Mutating a minibinder against a Bordetella trematum nucleotidyltransferase

The target is a predicted nucleotidyltransferase from Bordetella trematum, possibly one domain of it: MPQPRGVDAQGRIAQLPDTPVPAPFDCLLKTAGDTLQQALGPSIHSLYVYGSVARGTARVGQSDLDLCLLLHTPATPAQQAQIDALRADLQTRCAGIVTKVDIDLGDAATALAPAHRLSWGYWLKHHCRCIAGPDLAARIAPFTPSRDIALAVNEGYDAALRSLATRIRRAGGDAALQKQAARQWIRATHILCAGDEPGWPQTLQDYADHCRRSHPALAAGLSFMLAQADTPDAPAESFARTLEGLLDTMQTLQAQQRRNAGARSP

The starting design is a 78-residue minibinder: PQFIRDEQQKYLESLLDNSKDPYVIQLSRFYYYYFDSPEFSEEKYLNFLRELKRQVGDPAHFEDLKALAYLAYKIMEN

Computed backbone of the complex, before any changes:
């Protein structure tokens, strides 16, 4: 029998490749690490790359540089402002190689807390590659596919995506926000179908394909959002209205799933 | 990822909701009034910040408030 995609021989979620990050992205990671270490020094616990650079699929001039920075303790507002200024500086210095620099910020104590196992723990283990400091993922066992992971990772998705729709209308259209919303919505559909077949999604297309098999009624929405993730050219109102309609449909489907599960109980 | 952004928002709101500093209370009112509002703009934020600076006086106190206000701005912007 062929092995399902995205899992190892034990059925655990596959880990990222351990191959060296290729040029020119390796230089960007060194620059980012040196810049953050110089500015924040002893406050930094560890630094990670995620996204296409971590997966080995980044494309010059098209991909983002996505970083996750863990401090020893929660960042103060002053530290958060300093880190955003460093992010903006890195984005300027890296222009032409990456289109954007993101720094997701957390702290080691929060990331290791049992309450955050399915969010921070899963994220660090399966989406992040450590590039500086002690690797917390080394202390975390690989995860097994489950819907609970999808729920934890996508908590708050409805409010977040509706806020993006508002911002897109306010801007009169915004290619970056539309791309972000399209990608985020496609990944959020995993809450409807995670764990209902063997395997685990590895790419945006994998999420869309799984959702299409499980919920054919979403096929048109998935095709629209895949196209917007690649070429976000829809007019602002058309995009926002489509997104809001898809979110309404997801809430209806989630409610139906809860009713069907509850029908076997009193 | 969204769960990290949600954590940042919860952290900000905890700082705003639990403070007894009258200037943080003023920032809290600005934040909740303009959060996700179509009337929010960078201009309104900068005007709020300028007025806050005039009221506070103490440079060190203002820098702490400015850092908190910037965090609020980033959440309202996003």
């Amino acid at each position: 029998m062929p092995q399902p995609r995205g899992v190892d021989a034990q059925g655990r979620i596959a880990q990222l490749p351990d191959t060296p990050v290729p040029a020119p992205f390796d230089c960007l990671l060194k620059t980012a690490g040196d810049t953050l270490q110089q500015a924040l020094g002893p406050s930094i616990h560890s630094l990670y790359v995620y996204g296409s650079v971590a997966r080995g699929t980044a494309r010059v001039g098209q991909s983002d540089l996505d970083l996750c920075l863990l401090l020893h303790t929660p960042a103060t507002p002053a530290q958060q402002a300093q880190i955003d200024a460093l992010r903006a500086d890195l984005q300027t210095r890296c222009a032409g190689i990456v289109t954007k620099v993101d720094i997701d910020l957390g702290d080691a104590a929060t990331a290791l807390a049992p309450a955050h196992r399915l969010s921070w723990g899963y994220w660090l283990k399966h989406h992040c590659r450590c590039i500086a400091g002690p690797d917390l993922a080394a202390r975390i066992a690989p995860f097994t596919p489950s819907r609970d992971i999808a729920l934890a990772v996508n908590e708050g998705y409805d409010a977040a995506l509706r806020s993006l729709a508002t911002r897109i209308r306010r801007a009169g259209g915004d290619a970056a926000l539309q791309k972000q919303a399209a990608r985020q919505w496609i990944r959020a559909t995993h809450i409807l179908c995670a764990g209902d077949e063997p395997g685990w999604p590895q790419t945006l297309q994998d999420y869309a394909d799984h959702c299409r098999r499980s919920h054919p009624a979403l096929a048109a929405g998935l095709s629209f959002m895949l196209a917007q993730a690649d070429t976000p050219d829809a007019p602002a109102e058309s995009f926002a209205r489509t997104l809001e309609g898809l979110l309404d449909t997801m809430q209806t489907l989630q409610a139906q799933q809860r009713r069907n599960a509850g029908a076997r109980s009193p | 990822p969204q769960f990290i952004r949600d954590e940042q928002q919860k952290y900000l709101e905890s700082l705003l909701d639990n403070s007894k500093d009258p200037y943080v209370i003023q920032l809290s009112r600005f934040y909740y009034y303009y959060f996700d509002s179509p009337e929010f703009s960078e201009e309104k934020y900068l005007n709020f910040l300028r007025e806050l600076k005039r009221q506070v006086g103490d440079p060190a106190h203002f820098e702490d408030l400015k850092a908190l206000a910037y965090l609020a701005y980033k959440i309202m912007e996003n």

The site is largely helical. The binder's N-terminus and helix 1 lie against target D104, H116, W120 and W123, and helices 1 and 4 both reach the target stretch from P74 to D84. Binder loops approach target S163 and R167. All structures and outcomes here are computed rather than measured, so real binding may differ.

Each round mutates the template, the best design so far, beginning with the starting design.

Round 1. Were the binder to carry M76Y, how would it fare relative to the template? Likely on par, so the template stays. Binder M76, in helix 4, has no steady target contact. Tyrosine hydrogen-bonds to target R170 and, through its backbone, to R167. Binder N78 meanwhile loses its bond to target R167, so gains and losses may cancel.

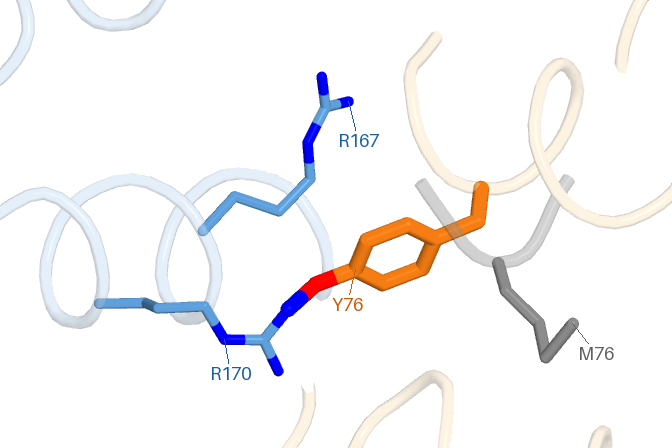
M76Y is shown near target R167 and R170, with the old side chain gray, the new one orange and target residues blue. Only one of the repeated predictions is pictured each time, with dashes for its possible hydrogen bonds; only those that persist from model to model count as bonds in the text.

Round 2. After L71H, how well does this binder bind? Probably far less well, and the mutation is dropped. Binder L71, in helix 4, rests against target Q80, whereas the histidine variant cannot be placed reliably. A rigid, polar ring may be a poor substitute for an aliphatic side chain here.

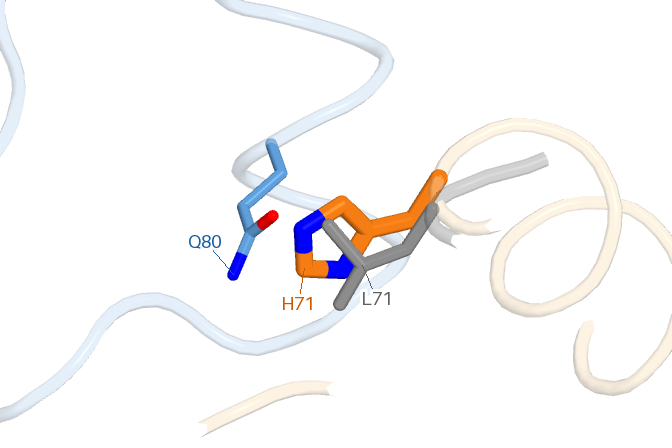
L71H is shown beside target Q80.

Round 3. Does the E7Q+E77M variant lose or gain affinity? It is predicted to gain, and becomes the template. In helix 1, glutamine keeps the hydrogen bonds that glutamate makes to target H116 and W120, though not the packing on W120. In helix 4, position 77 gives up a backbone bond to target R167, and methionine only grazes R167 and R170. Binder Y11 gains packing against target P74 and A75. Shedding negative charge may help, but neither mutation can be credited alone.

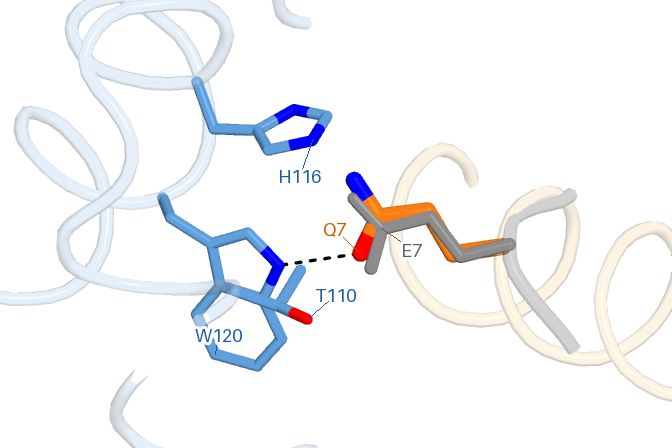
E7Q is shown with target T110, H116 and W120.

Round 4. How would a binder carrying Y11F+K74Q compare with the template? Likely far worse, so neither mutation is kept. Binder Y11, in helix 1, packs against target P74 and A75 and hydrogen-bonds to the A75 backbone. Phenylalanine lacks the hydroxyl and makes only glancing contact. In helix 4, glutamine replaces the salt bridge from binder K74 to target D84 with a hydrogen bond and packing. Either change, or both, could be responsible.

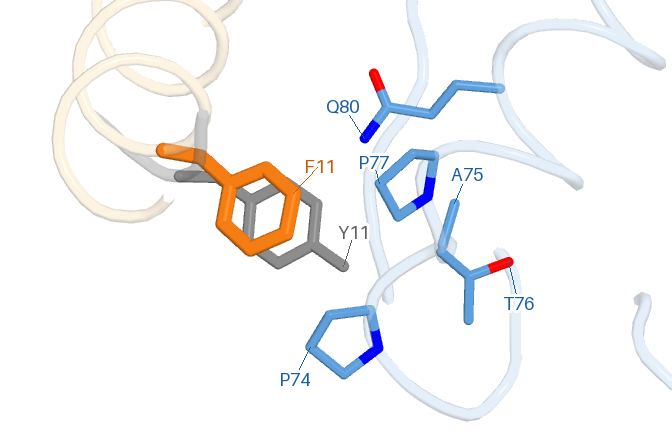
Y11F is shown with target P74, A75, P77 and Q80.

Round 5. With D6Y in place, how well does the binder bind? Probably better than before, and this becomes the template. Binder D6, in helix 1, scarcely reaches target E155 and G156, while tyrosine lies against both. Covering this loop and removing a negative charge near a glutamate plausibly outweigh the packing lost at binder Q2 and Y11.

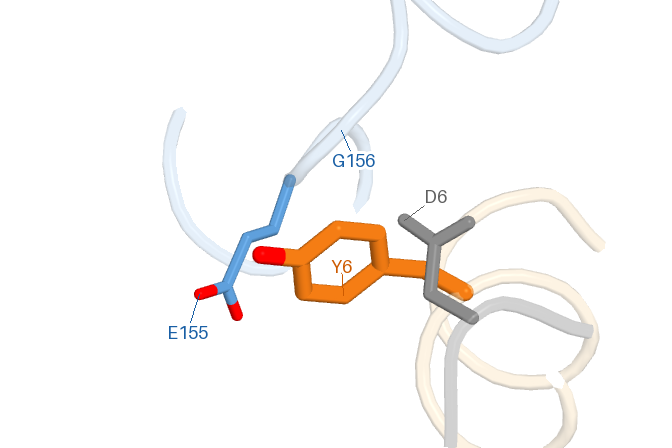
D6Y is shown beside target E155 and G156.

Round 6. Is affinity lost or gained with F3S+S37D? A large loss is predicted, and the template stands. Binder F3, in helix 1, nestles among target S119, W120, W123 and V153 and shares a backbone hydrogen bond with V153. Binder S37, in a loop, bonds through its backbone to target R170. Neither replacement can be positioned with confidence. Losing the aromatic ring is a plausible cause, but this pair does not isolate it.

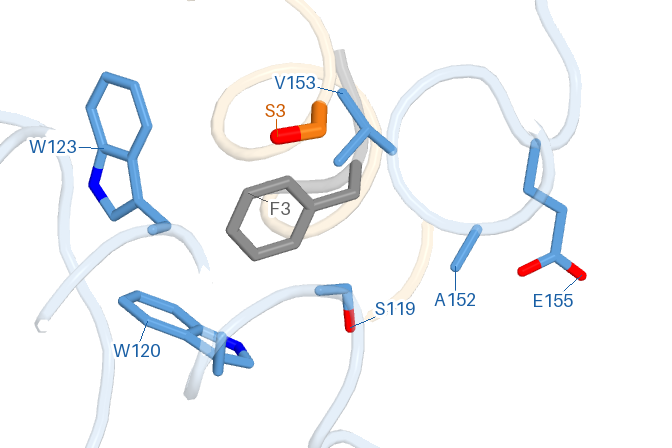
F3S is shown with target S119, W120, W123 and V153.

Round 7. Were the binder to carry L71V, how would it fare? Likely better than the template, which it replaces. Valine keeps leucine's contact with target Q80 and adds P77, suggesting that a compact nonpolar side chain seats helix 4 more snugly. Binder Y11 regains packing against target P74, although hydrogen bonds from binder Q8 to target Q80 and from binder Y11 to target A75 disappear.

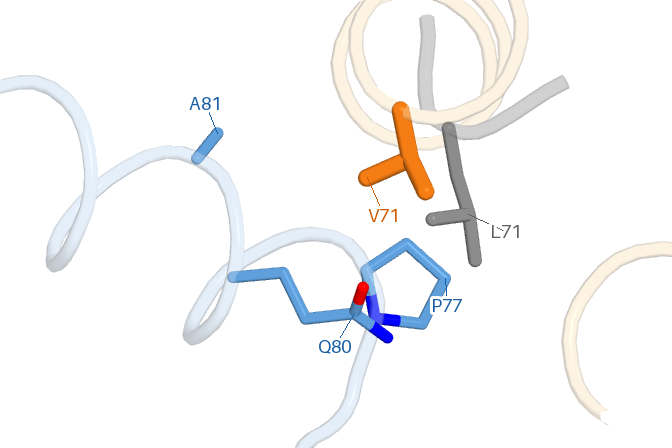
L71V is shown with target P77, Q80 and A81.

Round 8. After F35L, how well does this binder bind? Probably about as well as before, so the template is unchanged. Binder F35, in helix 2, leans on target R167, while leucine finds no lasting contact. Binder P1 picks up packing against target Y50. The ring's contact seems either minor or readily offset.

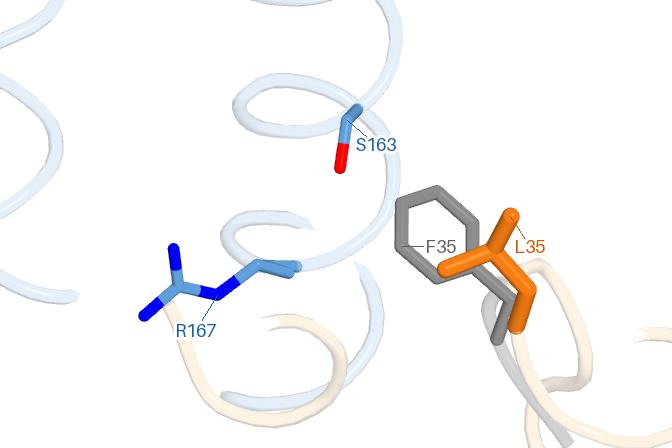
F35L is shown near target S163 and R167.

Round 9. Does F3R lower or raise affinity relative to the template? It is expected to lower it sharply, and is discarded. Phenylalanine fills the patch formed by target S119, W120, W123 and V153, but the arginine variant has no dependable placement. This single mutation suggests that the largely hydrophobic patch suits an aromatic ring much better than a flexible, charged chain.

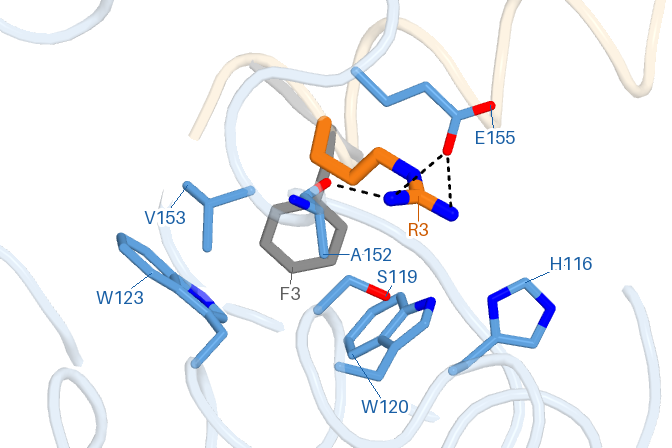
F3R is shown with target S119, W120, W123 and V153.

Round 10. How would the binder fare with P1M+M76W? Likely worse than the template, so both are dropped. The binder's N-terminal proline packs against target D104 and W123. Methionine packs against target W123 and V153 and bonds through its backbone to D104. At position 76, tryptophan rests on target R170, and the backbone bond shifts from R170 to R167. These contacts do not explain the decline or show which mutation causes it.

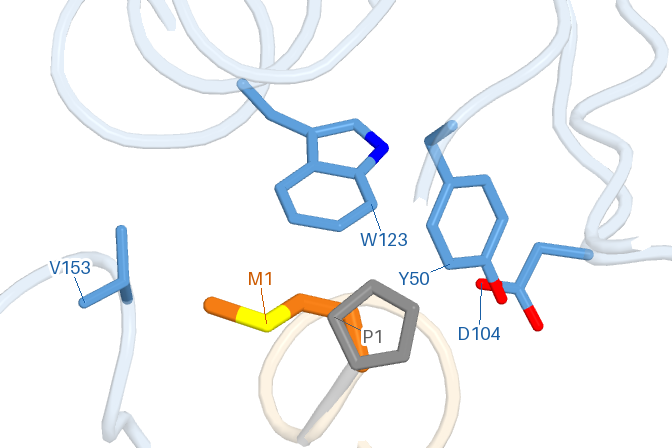
P1M is shown with target Y50, D104, W123 and V153.

Round 11. After D36H+M76E, how well does the binder bind? Probably far less well, and the template stays. Histidine loses the hydrogen bond from binder loop residue D36 to target S163. Glutamate at 76 loses the backbone bond to target R170 and only brushes S163 and R167, forming no salt bridge despite the nearby arginines. Binder A67 also loses contact with target A78. The two mutations' effects cannot be separated.

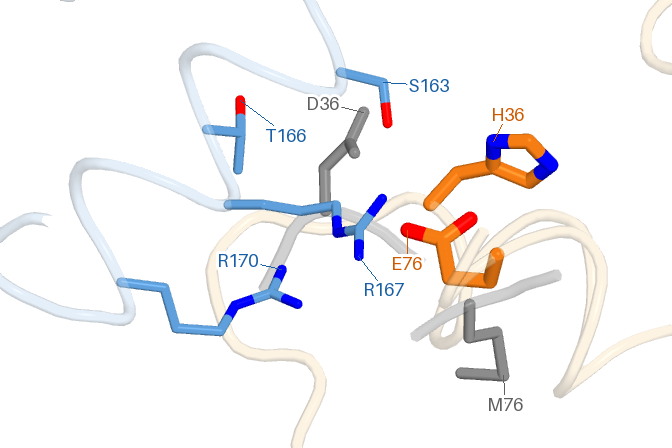
D36H+M76E is shown with target S163, T166, R167 and R170.

Round 12. Does the L46E variant lose or gain affinity? Neither, by prediction, so it is not carried forward. Binder position 46, in helix 3, makes no steady target contact as leucine or as glutamate, which probably explains why the added charge matters so little.

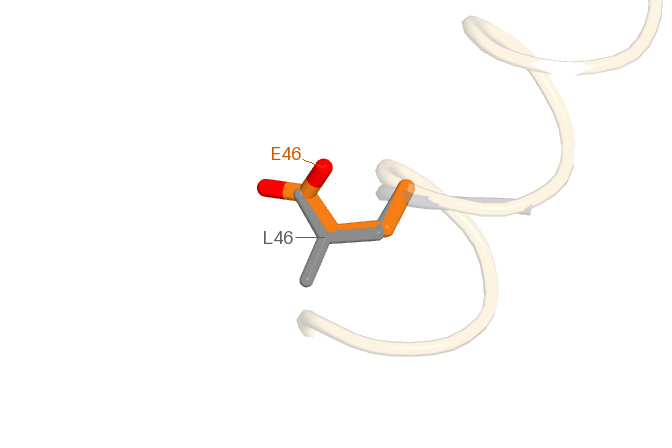
L46E is shown with no target residue close enough to draw.

Round 13. Were the binder to carry I4V+Y34F, how would it compare? Likely on par with the template, which is retained. In helix 1, valine preserves isoleucine's packing against target D104 and W120. In helix 2, phenylalanine gives up tyrosine's faint contact with target R170, and binder F40 also loses its packing there. Both mutations are conservative, which may be why they are tolerated.

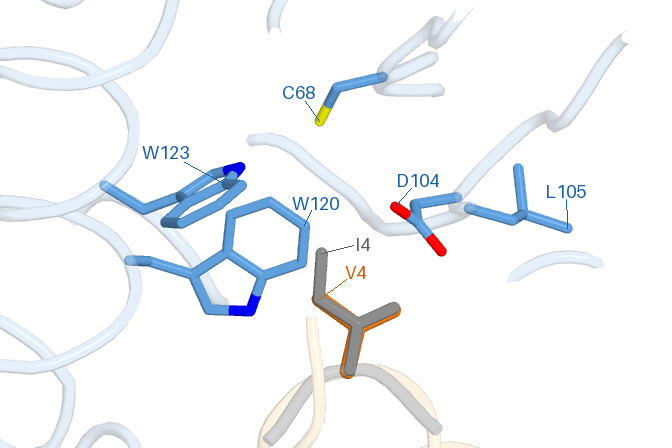
I4V is shown with target D104, L105, W120 and W123.

Round 14. After F35M+A67G, how well does this binder bind? Probably far less well, so the pair is set aside. Methionine loses the contact of binder F35 with target R167. Binder A67, in helix 4, fits against target P77 and A78, whereas glycine hardly reaches P77. Since F35L loses the same arginine contact at no clear cost, suspicion falls on glycine, which removes a methyl group and can loosen a helix, though A67G is not tested alone.

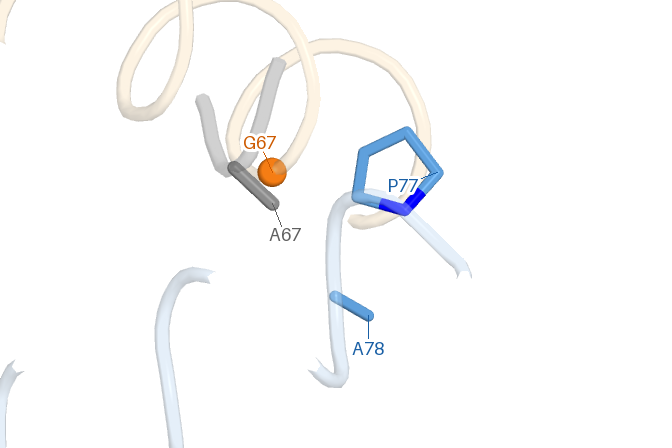
A67G is shown beside target P77 and A78.

The best design overall comes from round 7, carries D6Y+E7Q+L71V+E77M, and is predicted to bind far better than the start, with a confidently modelled interface: PQFIRYQQQKYLESLLDNSKDPYVIQLSRFYYYYFDSPEFSEEKYLNFLRELKRQVGDPAHFEDLKALAYVAYKIMMN

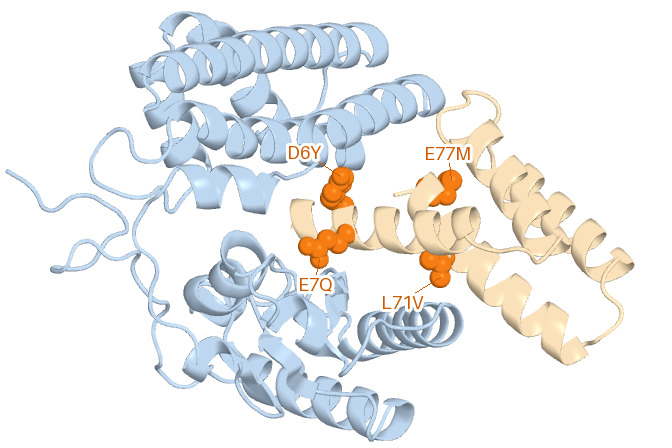
The final complex is shown with the target pale blue, the binder pale orange and side chains that differ from the start as orange spheres.

What does this target want from a binder? In helix 1, the predictions favor phenylalanine at 3 against target W120 and W123, isoleucine or valine at 4, and tyrosine at 6 over target E155 and G156. Glutamine at 7, favored together with methionine at 77, hydrogen-bonds to target H116 and W120. In helix 4, they favor small nonpolar side chains against target P77: alanine at 67 and valine at 71. The best design also keeps Y11 against target P74, Y70 and K74 against target D84, and D36 bonded to target S163.

The predictions disfavor arginine at binder position 3 and histidine at 71. With less certainty, because the evidence comes from paired mutations, they also argue against serine at 3, glycine at 67, and replacing binder P1, Y11, D36 or K74.